# Tuning a nanobody against an X8 domain, one swap at a time

The surface this nanobody covers is part helix, part loop. It belongs to an X8 domain-containing protein from Asteraceae, whose helices offer a largely hydrophobic patch, while its loops present aromatic rings and hydrogen-bonding groups.

Target sequence: MESRSLSLCFFSFLIVCSIYVEGKEWCVAQTHVSEERLIQFMNDKCLYIDCRPITWGGSCYEPNTVQNHASYAIDLNFRVNGECDPSFATIAVTDPSFRSCVYP

Starting nanobody: QWQLVESGGGLVQAGGSLRLSCTASGFTFSKYGMGWYRQTAGNEREWVAFIIYESITNYADSVKGRFTISRDNAKNTVYLQMNSLKPEDTAVYYCAAARIGEIIPEHWGQGTPVTVSS

Predicted structure:
Amino acid sequence: MESRSLSLCFFSFLIVCSIYVEGKEWCVAQTHVSEERLIQFMNDKCLYIDCRPITWGGSCYEPNTVQNHASYAIDLNFRVNGECDPSFATIAVTDPSFRSCVYP
Amino acid sequence: QWQLVESGGGLVQAGGSLRLSCTASGFTFSKYGMGWYRQTAGNEREWVAFIIYESITNYADSVKGRFTISRDNAKNTVYLQMNSLKPEDTAVYYCAAARIGEIIPEHWGQGTPVTVSS
């Protein structure tokens, strides 16, 4: 029975170890956040992270929507600074990249 | 009827500065990303700088650190401050407007010529 408890700790430790070595996660914009909030995020953070991909001619410019641009910038900020604020963003476990737009 | 009017072009010596302005009317300026583009004789139009939302900017590598794009939404105006000008900056400069929510840019100005002499 105590080896069963060790097995649970082992499974628990393996689950924790798997979390440490689990597949890549992304941070993406939620669908019901106001455009104003998403624009504020971009205006604040793009001073410090490279948001060139969401500008005209960039690989993530199209579709030219606030949602698309903010979602990329949120993921870039997550990669650079480790932040994923649940008030406007969420963790994704499936690569959200599309066409030429590669989420870091 | 929409309008984009560029101004501020002219002749300047290498190393000098110019400030281009582009004043918009006939559309909601704050709903548009704004860009500057330039064209030399016999070549395709080349992107120079872009500003979207209030302050999110990007620059072509050839002008980064020398040119600054900005906008004043109260005046419906976008600016291009061009410093440390080089003869290869000689071109006709165009402003353009790309509406947020649309696929392609829809408004272009008539252009303002800039000549940088050595």

At the start, the binder's CDR2 loop sets Y53 and I56 against the helices. Binder Y37, W47, F50 and P105 gather around target W56, and the CDR3 backbone hydrogen-bonds to target N64.

All structures and binding outcomes here are computer predictions, not measurements. Each mutant is built from and compared with the current lead, initially the starting nanobody.

## 1. I100Y

How is I100Y expected to affect binding? It likely improves, and this mutant becomes the current lead.

In CDR3, isoleucine grazes target N64 and V66, while tyrosine grazes only N64. Elsewhere, binder I52 gains contact with target I54, and target Y61 trades packing against binder F50 for a hydrogen bond to the backbone of binder I103. The benefit may therefore be indirect.

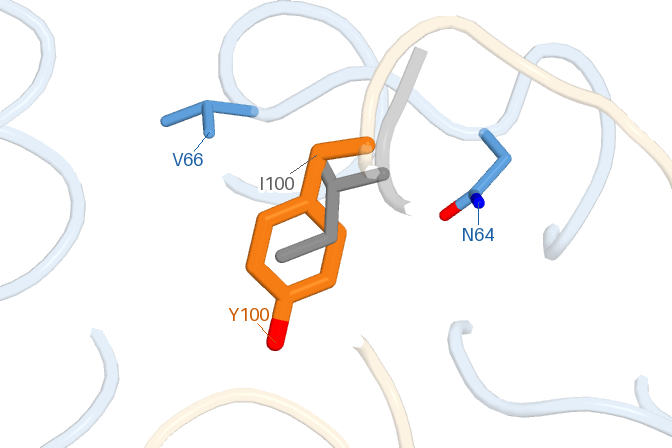
I100Y, with the old side chain in gray, the new one in orange, and target N64 and V66 in blue. Only one of the repeated predictions is pictured each time, with dashes for its possible hydrogen bonds; the discussion ignores those that don't recur across predictions.

## 2. Y53A

Should Y53A keep, gain or lose binding? It is likely to lose a great deal.

This CDR2 tyrosine rests against target I39, M42, V66 and H69, and hydrogen-bonds to H69. With alanine, no reliable binding pose emerges. A methyl group presumably cannot fill the space the ring leaves.

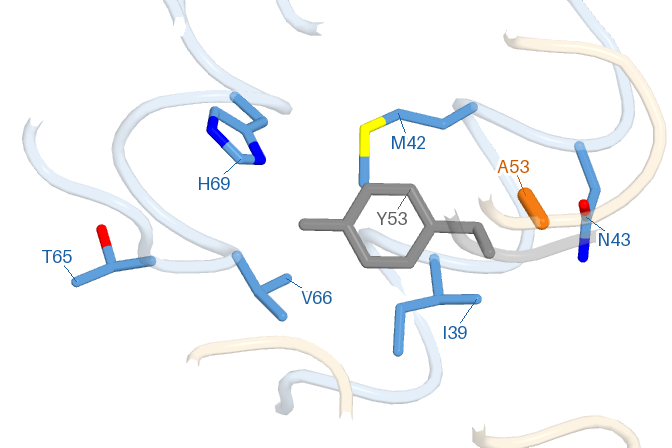
Y53A beside target I39, M42, V66 and H69.

## 3. I52N

What would you expect from I52N? Expect much weaker binding, most likely.

Binder I52, in CDR2, lies against target I54 and T55, and the asparagine mutant cannot be placed with confidence. A polar amide is probably a poor substitute for hydrocarbon here, since burying it costs hydrogen bonds to water.

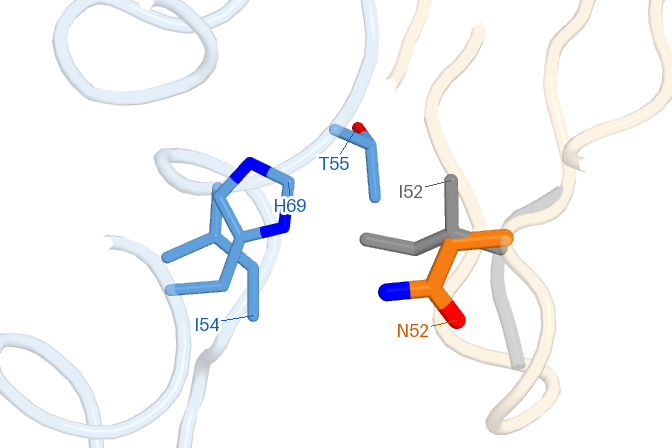
I52N laid onto the earlier design's pose, near target I54, T55 and H69.

## 4. I104L

Does I104L give better affinity than the current lead? No, predicted affinity is poorer.

Leucine presses against target W56, which the CDR3 isoleucine only brushes, and binder N58 gains contacts with target T55. However, binder Y37 leaves W56, and binder I103 loses its backbone bond to target Y61. Closer local packing may come at the neighbors' expense.

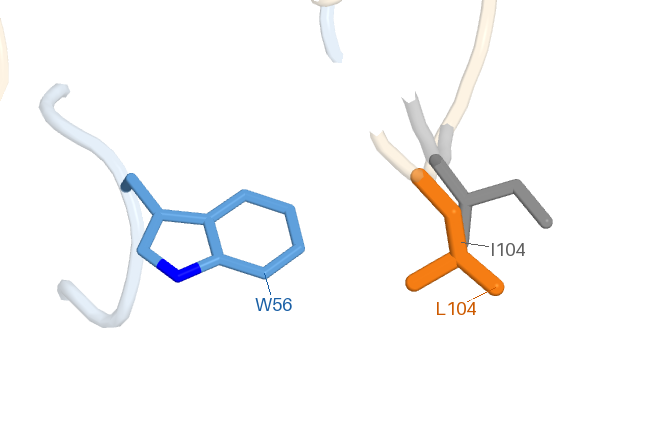
I104L beside target W56.

## 5. F50Q

Does F50Q damage binding? It does; modelled binding suffers.

Like the CDR2 phenylalanine, glutamine contacts target W56, and it adds a hydrogen bond to that residue's backbone. The gains and losses elsewhere match those of I104L, including binder Y37 parting from W56. The new polar bonds apparently do not repay the loss of an aromatic ring.

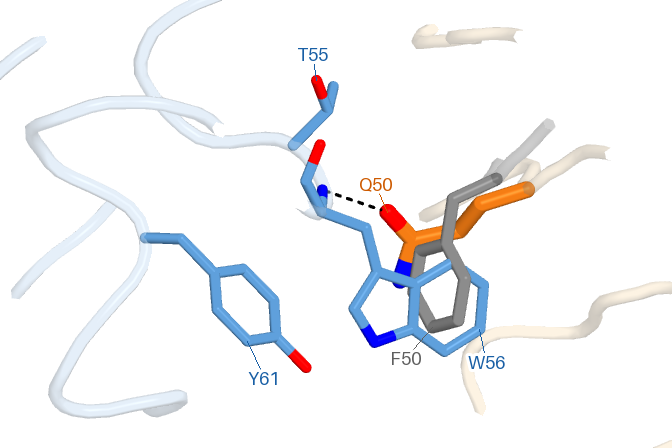
F50Q with target T55, W56 and Y61.

## 6. N58I

How should N58I compare with the current lead? Binding is likely to be severely impaired.

In the lead, this CDR2 asparagine hydrogen-bonds to the backbone of target W56. Isoleucine's side chain cannot do that, which may be why the mutant yields no convincing complex.

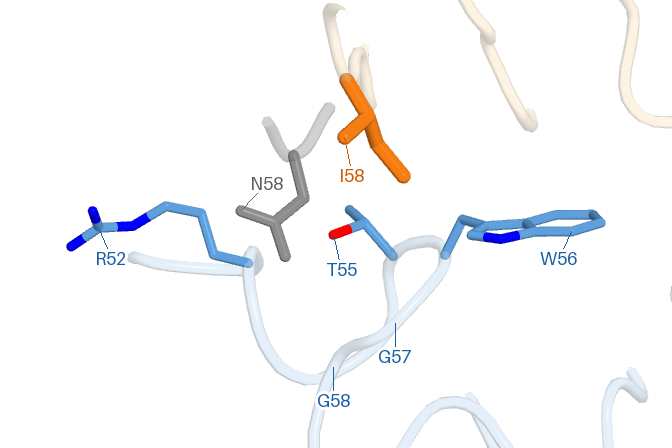
N58I near target R52, T55 and W56.

## 7. A98V

Is binding kept, gained or lost with A98V? A large gain is likely, and the swap joins I100Y in the current lead.

The CDR3 alanine lightly touches target Y61 and N64, and valine also just reaches W56. Binder F50 regains Y61, while binder I103 loses its contacts with target Y61 and E62. Valine's branched side chain might fill a gap or steady the loop, but the contacts alone don't explain so large an effect.

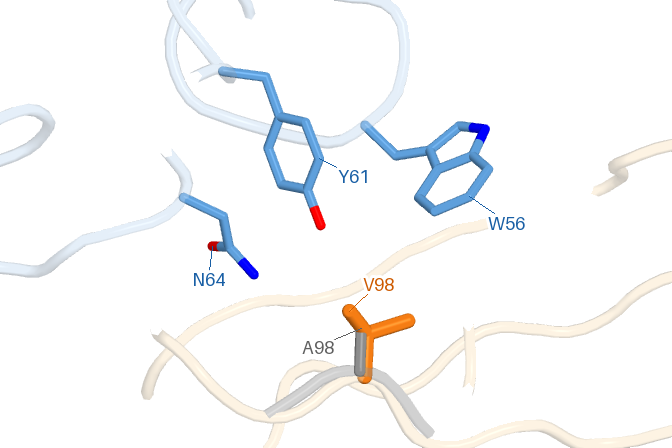
A98V with target W56, Y61 and N64.

## 8. Y53H

What might happen if Y53H were tested against the target? Expect far weaker binding, probably.

Histidine keeps tyrosine's contacts with target I39, M42, V66 and H69, including the hydrogen bond to H69. A backbone bond to target N43 simply shifts from binder E54 to H53. With the contacts so similar, the smaller, more polar ring may be the problem, consistent with alanine's poor showing.

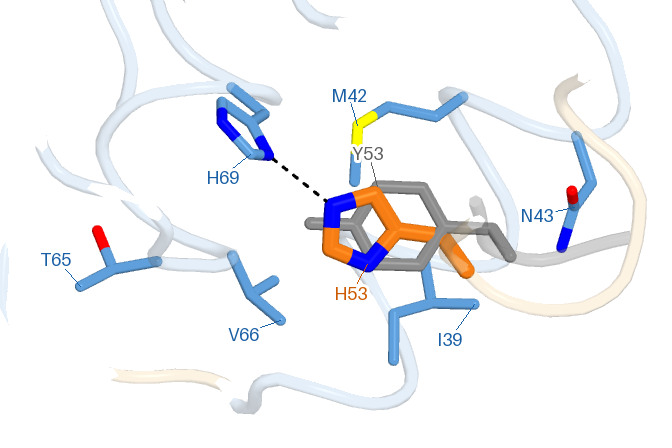
Y53H among target I39, M42, N43, V66 and H69.

## 9. Y100T

Does Y100T beat the current lead on affinity? No, its computed affinity is lower.

Threonine skims target N64, T65 and V66, whereas tyrosine skims only N64. Tyrosine has now outranked both isoleucine and threonine despite touching less of the target. Perhaps this part of CDR3 prefers an aromatic ring to a side chain that branches next to the backbone.

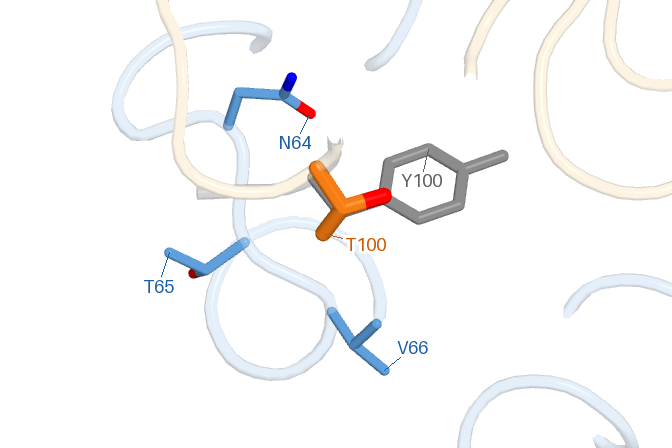
Y100T beside target N64, T65 and V66.

## 10. G101L

Is G101L harmful to binding? It is; predicted binding suffers badly.

This CDR3 glycine forms a backbone-to-backbone hydrogen bond with target N64, and the leucine mutant has no dependable pose. Having no side chain, glycine may permit a close approach or a bend that leucine cannot.

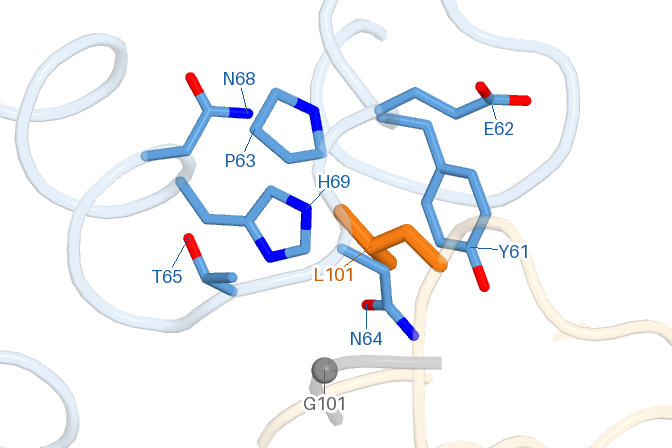
G101L laid onto the earlier design's pose, near target Y61, N64 and T65.

## 11. E102L

What is the outlook for E102L? Binding is likely much worse than the current lead's.

Binder E102, also in CDR3, bonds to target N64 through its backbone. Leucine has the same backbone atoms, yet the mutant's placement is uncertain, so that contact offers no clear explanation. Glutamate might help the loop hold its shape in water.

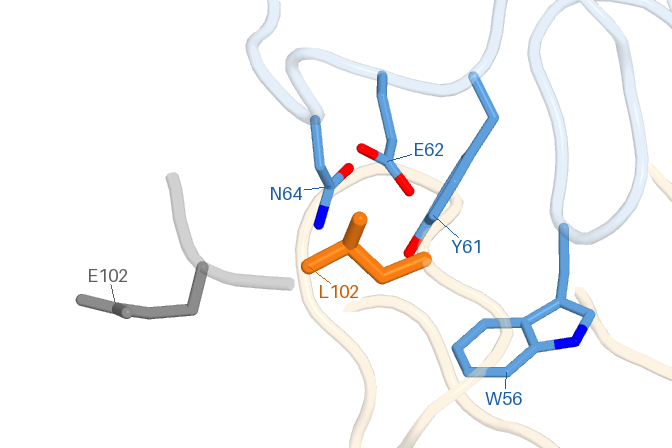
E102L laid onto the earlier design's pose, near target W56, Y61, E62 and N64.

## 12. I56F

Would I56F keep binding, add to it or lose it? A heavy loss is likely.

Phenylalanine retains the CDR2 isoleucine's contacts with target M42, C46, C51 and I54, and adds N43. But binder Y37, F50 and I52 lose their packing against target W56, Y61 and I54, respectively. The bulkier ring may wedge other parts of the interface apart.

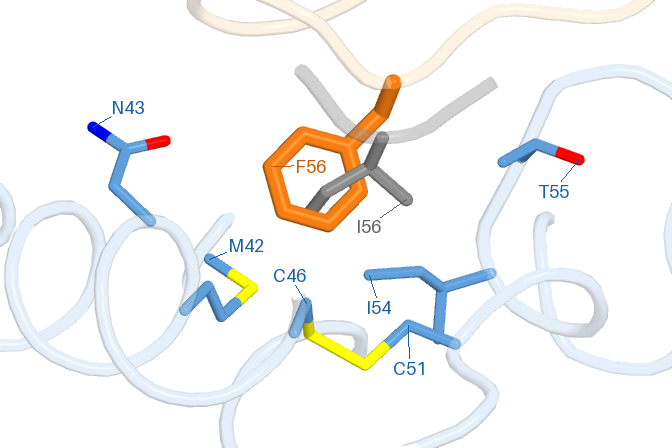
I56F among target M42, N43, C46, C51 and I54.

## 13. F50L

What should we expect of F50L? Much weaker binding, in all likelihood.

In the current lead, binder F50 touches both target W56 and Y61. With leucine, no trustworthy complex emerges. Together with F50Q, this suggests that the site needs a broad, flat ring, and that hydrophobicity alone is not enough.

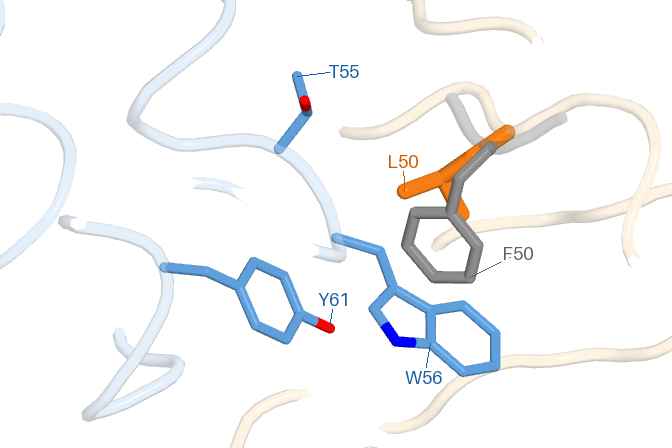
F50L with target T55, W56 and Y61.

## 14. I103N

Does I103N raise affinity above the current lead's? Yes, predicted affinity is better, and the swap is carried forward with A98V and I100Y.

The CDR3 isoleucine makes only glancing contact with target W56 and E62. Asparagine nestles against E62, hydrogen-bonds to the backbone of target N64, and bonds to target Y61 through its own backbone. Binder F50 loses contact with Y61, but a polar partner seems to suit this target loop well enough to compensate.

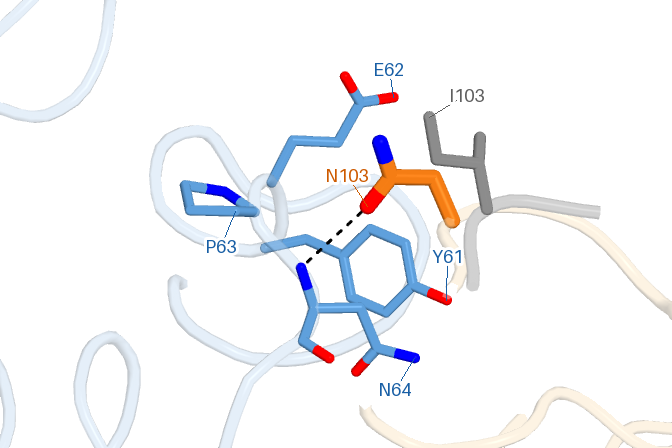
I103N beside target Y61, E62, P63 and N64.

## 15. F50L alongside N103

Does F50L damage binding in the updated lead? It does; modelled binding again drops sharply.

This time there is a pose to inspect. Leucine meets target T55 and W56, where phenylalanine meets only W56, but binder I56 loses target C51, I54 and T55. The ring may help seat the rest of CDR2.

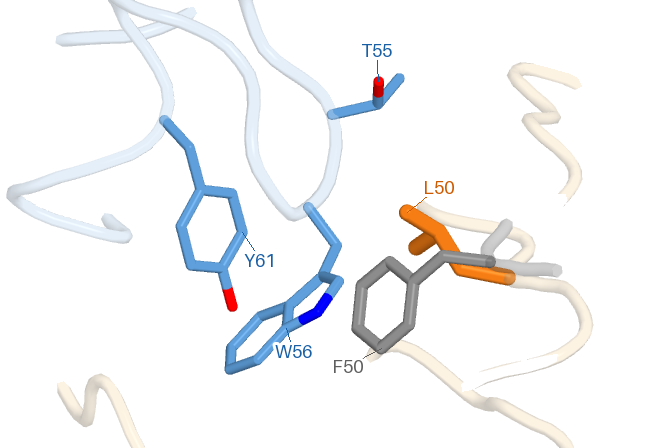
F50L shown with target T55, W56 and Y61.

## 16. S55M

Where should S55M stand against the current lead? Binding is likely comparable, so the lead keeps its serine.

That CDR2 serine only just reaches target L47, while methionine stretches across N43, C46 and L47. The added packing brings no clear benefit, possibly because immobilizing a long, flexible side chain has its own cost.

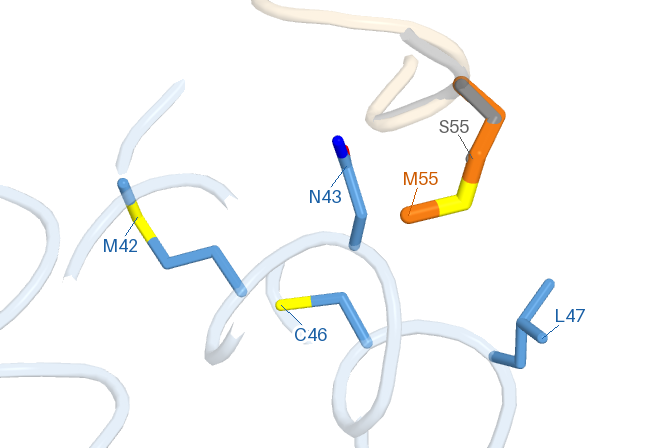
S55M near target M42, N43, C46 and L47.

## What this target wants from a binder

The best design overall is mutant 14, carrying A98V, I100Y and I103N. It is predicted to bind far better than the start, and its interface is modelled with confidence.

Final nanobody: QWQLVESGGGLVQAGGSLRLSCTASGFTFSKYGMGWYRQTAGNEREWVAFIIYESITNYADSVKGRFTISRDNAKNTVYLQMNSLKPEDTAVYYCAAVRYGENIPEHWGQGTPVTVSS

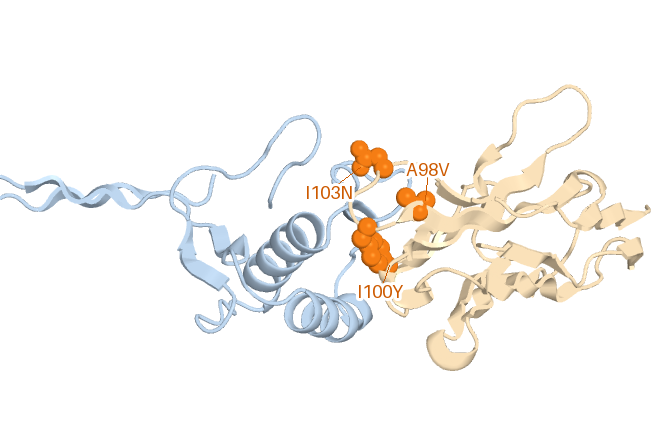
The whole final complex, with the target pale blue, the binder pale orange and the side chains that differ from the start as orange spheres.

Against the target's helices, the predictions favor well-fitted hydrophobic side chains in CDR2: tyrosine at 53 facing target I39, M42, V66 and H69, and isoleucines at 52 and 56. Around target W56, they favor phenylalanine at binder position 50, accompanied by Y37, W47 and P105, with asparagine at 58 supplying hydrogen bonds.

Along the target loop from Y61 to N64, hydrogen bonds from the CDR3 backbone carry much of the interface. Here the predictions favor keeping binder G101 and E102, with valine at 98, tyrosine at 100 and a polar asparagine at 103.

They argue against shrinking binder Y53, enlarging I56, making I52 polar or removing the ring of F50. They also disfavor leucine at 101, 102 or 104 and isoleucine at 58. Position 55 tolerates methionine without gaining from it, a reminder to judge extra contacts by what happens to the whole interface.